# Mutating an antibody against a stress-response barrel protein

The target is a stress-response A/B barrel domain-containing protein from Burkholderiaceae.

Target sequence: MIPSKGPVRHIVLCRFRSEVAAPSRLAFFEQIRRLAEIPEIAFTNFQCGPNISPEGYGLDLADGFMMDFDSRDECFIYLAHPTHRAIVARLIEALEGGVHGLLVFDITLDSHEKPERKTRPVLHQHGNARSSRTAQPHD

Starting antibody Fv, numbered sequentially along each chain: VH: QVQLQQPGAELVKPGASVKLSCKASGYTSTNVLMHWVKQRPGRGLEWIGRIFTPKGFTKYNEKFKSKATLTVDKPSSTAYMQLSSLTSEDSAVYYCARHDLEVGTGMGYWGQGTTVTVSS VL: QAVVTQESALTTSPGETVTLTCRSSTGSAEDGRATNWVQEKPDHLFTGLIGGISNRTPGVPARFSGSLIGNKAALTITGAQTEDEAIYFCALRFSSIWVFGGGTKLTVL

The predicted pose of the binder on its target:
Amino acid sequence: MIPSKGPVRHIVLCRFRSEVAAPSRLAFFEQIRRLAEIPEIAFTNFQCGPNISPEGYGLDLADGFMMDFDSRDECFIYLAHPTHRAIVARLIEALEGGVHGLLVFDITLDSHEKPERKTRPVLHQHGNARSSRTAQPHD
Amino acid sequence: QVQLQQPGAELVKPGASVKLSCKASGYTSTNVLMHWVKQRPGRGLEWIGRIFTPKGFTKYNEKFKSKATLTVDKPSSTAYMQLSSLTSEDSAVYYCARHDLEVGTGMGYWGQGTTVTVSS
Amino acid sequence: QAVVTQESALTTSPGETVTLTCRSSTGSAEDGRATNWVQEKPDHLFTGLIGGISNRTPGVPARFSGSLIGNKAALTITGAQTEDEAIYFCALRFSSIWVFGGGTKLTVL
């Protein structure tokens, strides 16, 4: 088991109350995206959108967002930030069952070594292409 | 108002270590990032790293990762930076800068700096 | 590591508006979104002015404002005063690492 010193993906799934329209849901996620403009909050690869899975195993968690942190420590600073807590307090008021309408799931990202600067950079579409396609919610 | 007190000067020998202090006084929140910055004459400012004081979480500029170690002593409201294996390149003024997350304006409050002189 | 570039020196007069700029070697507009502007006066007196794009540190005079101009972070002093003569540093954040520019010496004559 690798210690959680490396990069972390923070995943949040939401069960909004039925009267909360898609523009309002997107407005919450946009407020969270803009948190990366705060000097002490350093996340990347922000994605958000509706659950598009046809499988029916979503437990009515119909929307969500995710982002990456360099470590659990950076994620903790984000979670503890008063601006983040204020946004989340308003988000919770929009959820079915309040805090019970959130599912939060953190995973470690596999990062065993840093790229060598002698290694020729490869412009690669693979990782960003998958993230970019899932960042295109269709509401 | 928050004030950050740093010793004015430290004279040290090459190869030794030094531990620089930064004591916060006045009303302060606990939700703080303490940054450390190096200034050499004519060289501008270099960000060394910062520490999240409630939990001791550190982040370093890669250039300083093997040179500097940041710690805090919460009961005394004092942040520390230890510099190891000192050389003449480490002779500089070192500042602490307080970033209060409740205020949200980054490195808003600075100490007066400690001048470190590494003499052979 | 990215390089952060500032004007080396600017001259203004009391009452004039002056704008200092700060850009990264990458040229990305996102580079200026997490910014810190800092003033250095004689005897190592540092004061934070602006965090993020435009968030003024409490106690900083309203004549100091922050903005984005294209791919650059900007510090504008509206109605410069003689006490504004100082060196102004910007820092830009790349991921979780801060990089300072070389500083702009502002002369107010």

All structures and binding outcomes here are computational estimates, and none has been measured.

## 1. What does heavy-chain R50Y + light-chain W98D do?

Predicted affinity rises, and this mutant becomes the baseline. In CDR-H2, heavy-chain Tyr50 rests against target Ile77, replacing the arginine's salt bridge to Glu74. In CDR-L3, light-chain Asp98 loses the tryptophan's contact with target Pro39. The antibody shifts, and heavy-chain Lys59 pairs with target Glu74, which may compensate for the lost bridge.

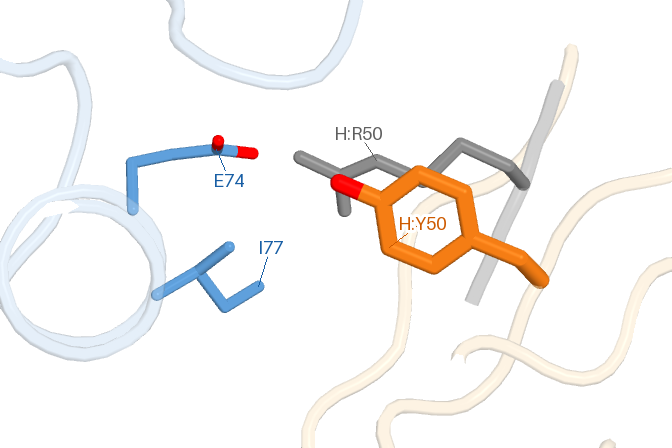
Heavy-chain R50Y, with the old side chain gray, the new one orange, and target Glu74 and Ile77 blue. Throughout, dashed lines are the polar contacts of just the one model drawn; some don't hold up in repeat predictions, and the text doesn't count them.

## 2. How does heavy-chain Y50R + G104S fare?

The pair is predicted to be advantageous and is carried forward. The pose moves again as heavy-chain Arg50 trades packing against target Ile77 for its original bridge to Glu74. Neither glycine nor serine at heavy-chain position 104, in CDR-H3, makes a lasting contact, so charge pairing is a plausible but unproven explanation.

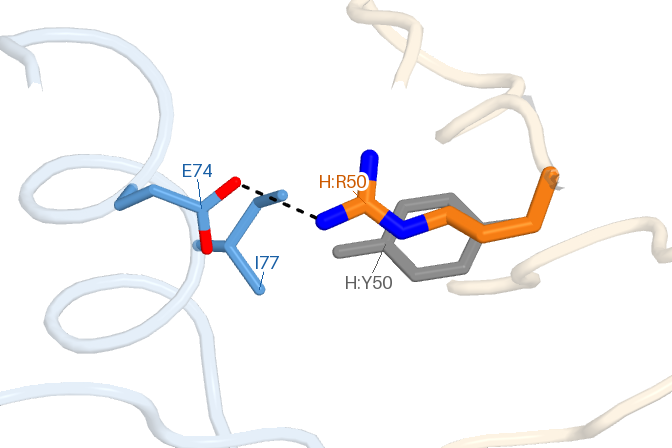
Heavy-chain Y50R near target Glu74 and Ile77, with the old antibody superimposed on the new pose.

## 3. What comes of heavy-chain G56E + F57L + E102D?

Predicted affinity falls sharply, so the baseline stays. Beforehand, heavy-chain Phe57 lies against target Asp73 and Phe76, heavy-chain Glu102 meets target Pro82 and Arg85, and heavy-chain Gly56 has no stable partner. The mutant cannot be placed reliably, but losing an aromatic ring and adding negative charge near an acidic helix could both hurt.

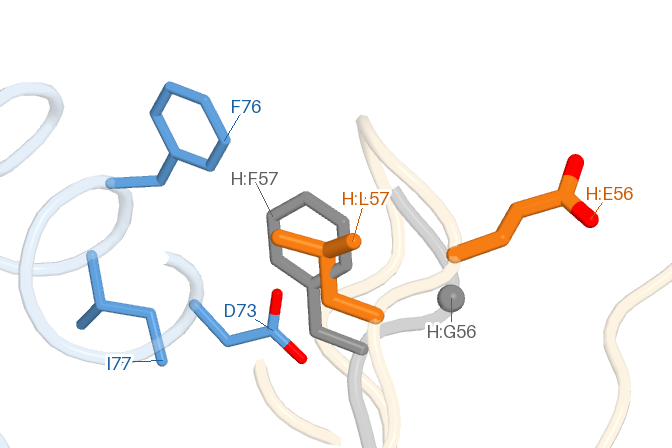
Heavy-chain F57L and G56E beside target Asp73, Phe76 and Ile77.

## 4. What about heavy-chain K55L + G56E + F57L?

This trio is predicted to be severely damaging and is discarded. It replaces heavy-chain Lys55 and Phe57, both of which cover target Phe76, and yields no dependable binding geometry. Suspicion falls on the two mutations shared with the previous mutant, though neither is tested alone.

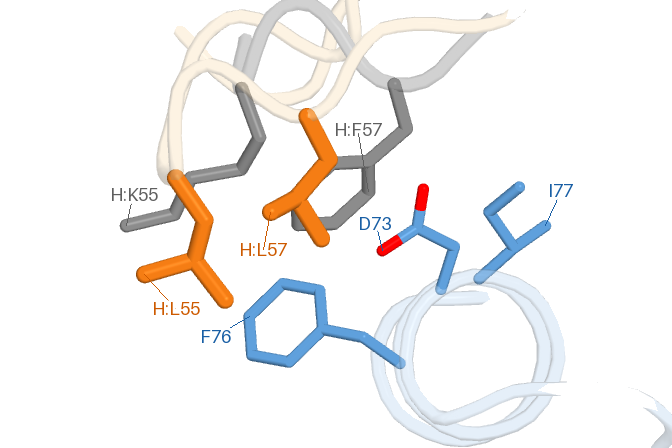
Heavy-chain F57L and K55L with target Asp73, Phe76 and Ile77.

## 5. What happens with heavy-chain H99A + L101M?

Predicted affinity rises, and both CDR-H3 mutations join the baseline. Heavy-chain Ala99 keeps the histidine's contact with target Glu40. Where leucine meets only Glu40, heavy-chain Met101 also reaches target Ile77, His81 and Pro82, and its backbone hydrogen-bonds to His81. The longer, flexible side chain probably fits this surface better.

In the adjusted pose, heavy-chain Ser104 and Gly106 hydrogen-bond to target His81 and Glu40, respectively. Heavy-chain Lys59 gains a salt bridge to target Asp70, while heavy-chain Glu102 loses its bridge to target Arg85.

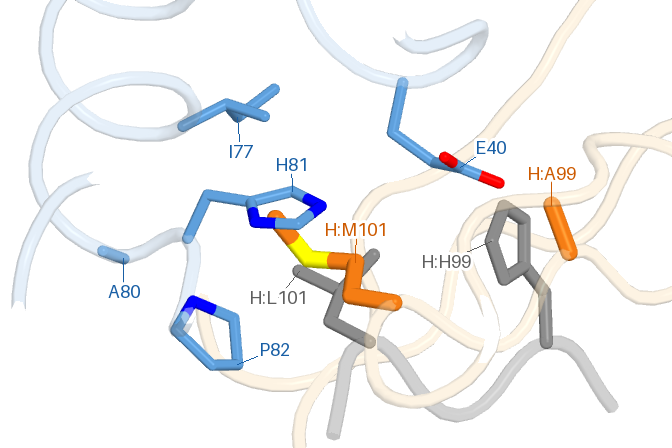
Heavy-chain L101M and H99A among target Glu40, Ile77, His81 and Pro82.

## 6. Where does heavy-chain F52R + light-chain R33E lead?

It leads to a steep fall in predicted affinity, and neither mutation is kept. Heavy-chain Phe52 normally sits against target Phe76 and Ile77, whereas light-chain Arg33 in CDR-L1 has no persistent contact. The mutant's pose is uncertain, but a charged arginine seems poorly suited to that hydrophobic patch.

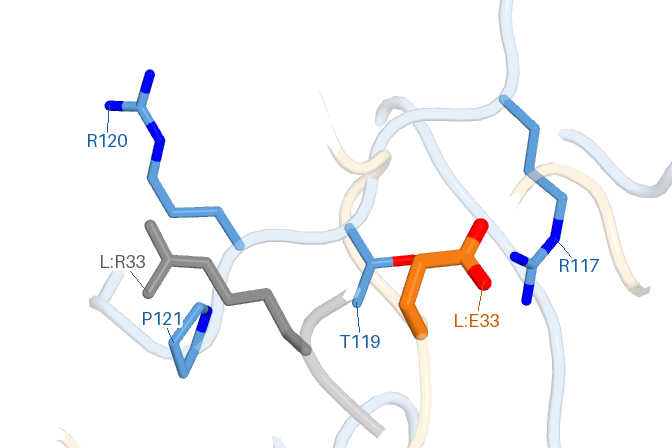
Light-chain R33E, overlaid on the earlier pose, near target Arg117, Thr119 and Arg120.

## 7. How does heavy-chain N31K + light-chain G52A compare?

The combination is predicted to be damaging and is dropped. In CDR-H1, heavy-chain Asn31 only brushes target Ala80, while lysine hydrogen-bonds to its backbone and touches Pro82. In CDR-L2, light-chain Ala52 firms up a faint contact with target Pro39. These gains may be outweighed by repulsion between the lysine and target Arg85, and by a shift that costs light-chain Arg93 its contacts with target Ile38 and Ala42.

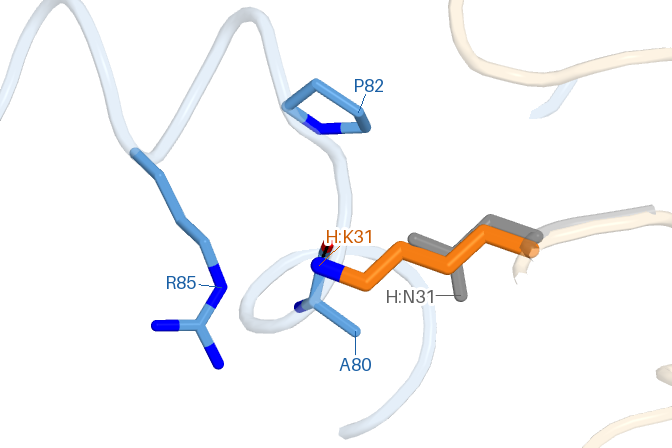
Heavy-chain N31K beside target Ala80, Pro82 and Arg85.

## 8. What is the effect of heavy-chain R50G + G106A?

Predicted affinity falls a long way, and the baseline stands. Heavy-chain Gly50 cannot bridge to target Glu74, and heavy-chain Ala106 exchanges a backbone hydrogen bond to target Glu40 for contact with Pro39. As the antibody moves, light-chain Arg93 loses hydrogen bonds to target Ile38 and Ile41. Heavy-chain Lys59 picks up target Glu74, apparently without making up the difference.

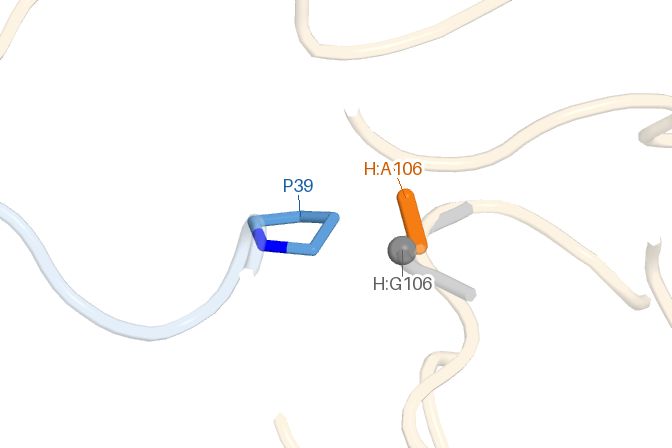
Heavy-chain G106A by target Pro39, with the old antibody superimposed on the new pose.

## 9. What does heavy-chain G106Y + light-chain S28Y + E30Y bring?

The three tyrosines are predicted to be damaging and are left behind. Heavy-chain Tyr106 leans on target Pro39 but forfeits the backbone bond to Glu40, and CDR-H3 loses its hydrogen bonds to target His81. Bulk here may displace the loop. The light-chain tyrosines find no regular partners, giving up glancing contacts with target Lys118, Thr119 and Asn45.

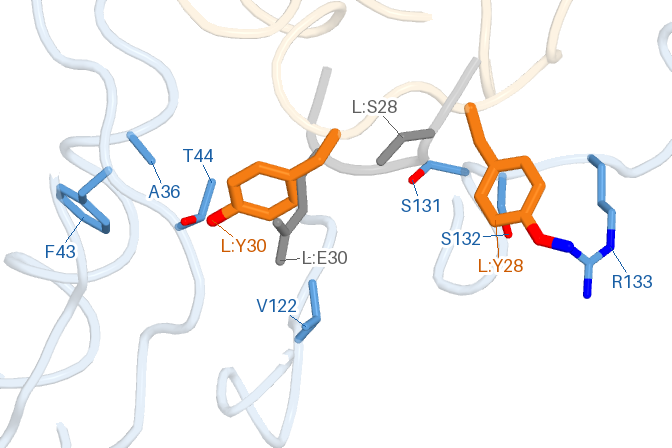
Light-chain E30Y and S28Y with target Ala36, Phe43 and Thr44, the old antibody overlaid on the new pose.

## 10. How about heavy-chain K55I + D100R + light-chain G52N?

Predicted affinity falls heavily, so all three are rejected. In the baseline, heavy-chain Lys55 lies along target Phe76, heavy-chain Asp100 grazes target Glu40, and light-chain Gly52 skims target Glu37 and Pro39. With no trustworthy model of the mutant complex, the contacts cannot identify the cause.

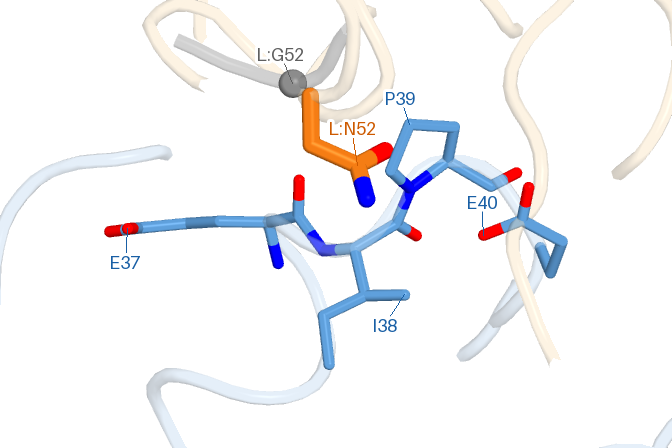
Light-chain G52N, placed on the earlier pose, beside target Glu37 through Glu40.

## 11. What follows from heavy-chain S104K + light-chain R93E?

This mutant is predicted to be highly damaging and is set aside. Light-chain Arg93 hydrogen-bonds to the backbone of target Ile38, Pro39 and Ile41. Glutamate cannot donate such bonds and hardly meets the loop. Heavy-chain Lys104 also loses the serine's bond to target His81, so either mutation could contribute.

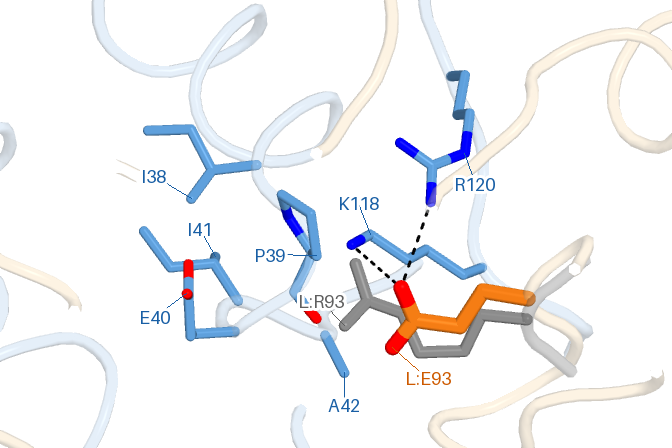
Light-chain R93E at the target loop from Ile38 to Ala42.

## 12. What does light-chain S28E + R33Y do?

The pair is predicted to be tolerated, with no clear gain, and the baseline is retained. Light-chain Glu28 turns the serine's slight touch on target Lys118 into packing. Light-chain Tyr33 just reaches target Ala36, where arginine has no regular contact. These CDR-L1 positions appear peripheral.

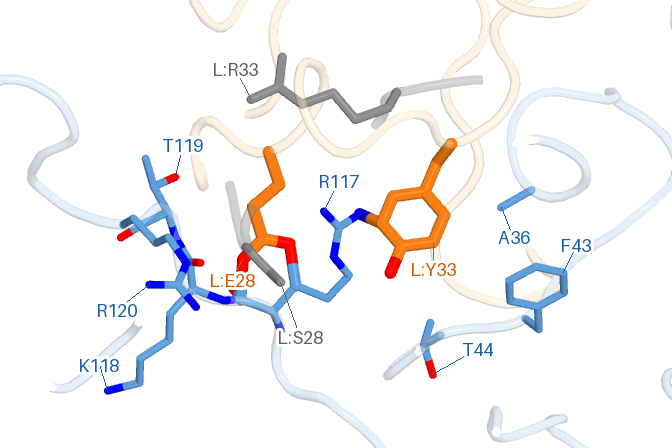
Light-chain R33Y and S28E with target residues including Ala36 and Lys118.

## 13. How does heavy-chain E102D + light-chain S95N + D98W fare?

Predicted affinity rises, making this the new baseline. The pose shifts, and light-chain Trp98 regains the contact with target Pro39 that aspartate lacks. Heavy-chain Asp102, like glutamate, only grazes target Pro82, and light-chain Asn95, like serine, sits loosely near target Asp70. An aromatic ring against proline is an attractive explanation, but the first mutant improves while losing that ring, so the credit is uncertain.

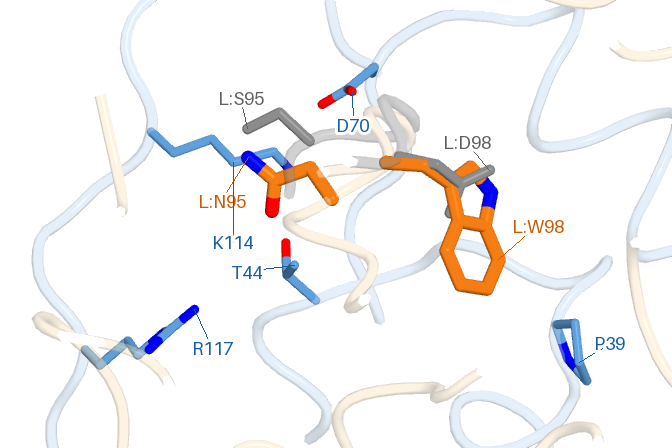
Light-chain S95N and D98W near target Pro39, Thr44, Asp70 and Lys114.

## 14. What happens with light-chain G32R + G51L?

Predicted affinity falls, and the baseline is unchanged. Replacing an unengaged glycine, light-chain Arg32 forms a salt bridge with target Glu37 but also approaches target Arg34, where repulsion may cancel the benefit. In the framework, light-chain Leu51 adds bulk yet touches target Pro39 as faintly as glycine does.

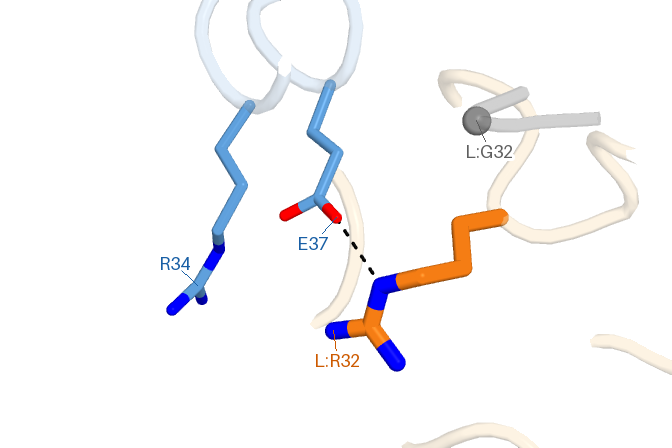
Light-chain G32R with target Arg34 and Glu37.

## What does this target want from a binder?

The best design is mutant 13, with predicted affinity far above the start. It carries heavy-chain H99A + L101M + E102D + G104S and light-chain S95N.

Its sequence: VH: QVQLQQPGAELVKPGASVKLSCKASGYTSTNVLMHWVKQRPGRGLEWIGRIFTPKGFTKYNEKFKSKATLTVDKPSSTAYMQLSSLTSEDSAVYYCARADMDVSTGMGYWGQGTTVTVSS VL: QAVVTQESALTTSPGETVTLTCRSSTGSAEDGRATNWVQEKPDHLFTGLIGGISNRTPGVPARFSGSLIGNKAALTITGAQTEDEAIYFCALRFNSIWVFGGGTKLTVL

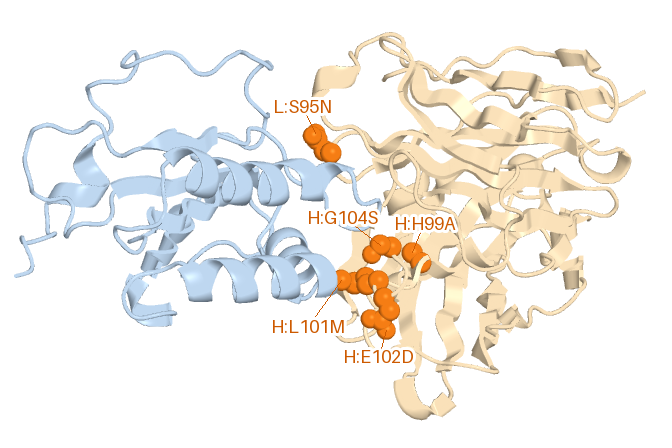
The whole final complex, with the target pale blue, the antibody pale orange and side chains that differ from the start as orange spheres.

The predictions favor hydrophobic cover for target Phe76 and Ile77, supplied by aromatic heavy-chain Phe52 and Phe57, the long side chain of heavy-chain Lys55 and flexible heavy-chain Met101. Beside that patch, positive heavy-chain Arg50 and Lys59 pair with target Glu74 and Asp70, and light-chain Ser96 hydrogen-bonds to the latter.

Around target Pro39, the models favor light-chain Arg93 as a donor to the backbone, with light-chain Trp98 against the proline. Small heavy-chain residues complete the fit: Ala99 and Gly106 at target Glu40, and Ser104 at target His81.

Because the mutations come in groups, the warnings are inferences. The predictions discourage removing the CDR-H2 phenylalanines, reversing the charge of light-chain Arg93, enlarging heavy-chain Gly106, and placing positive charge near target Arg34 or Arg85.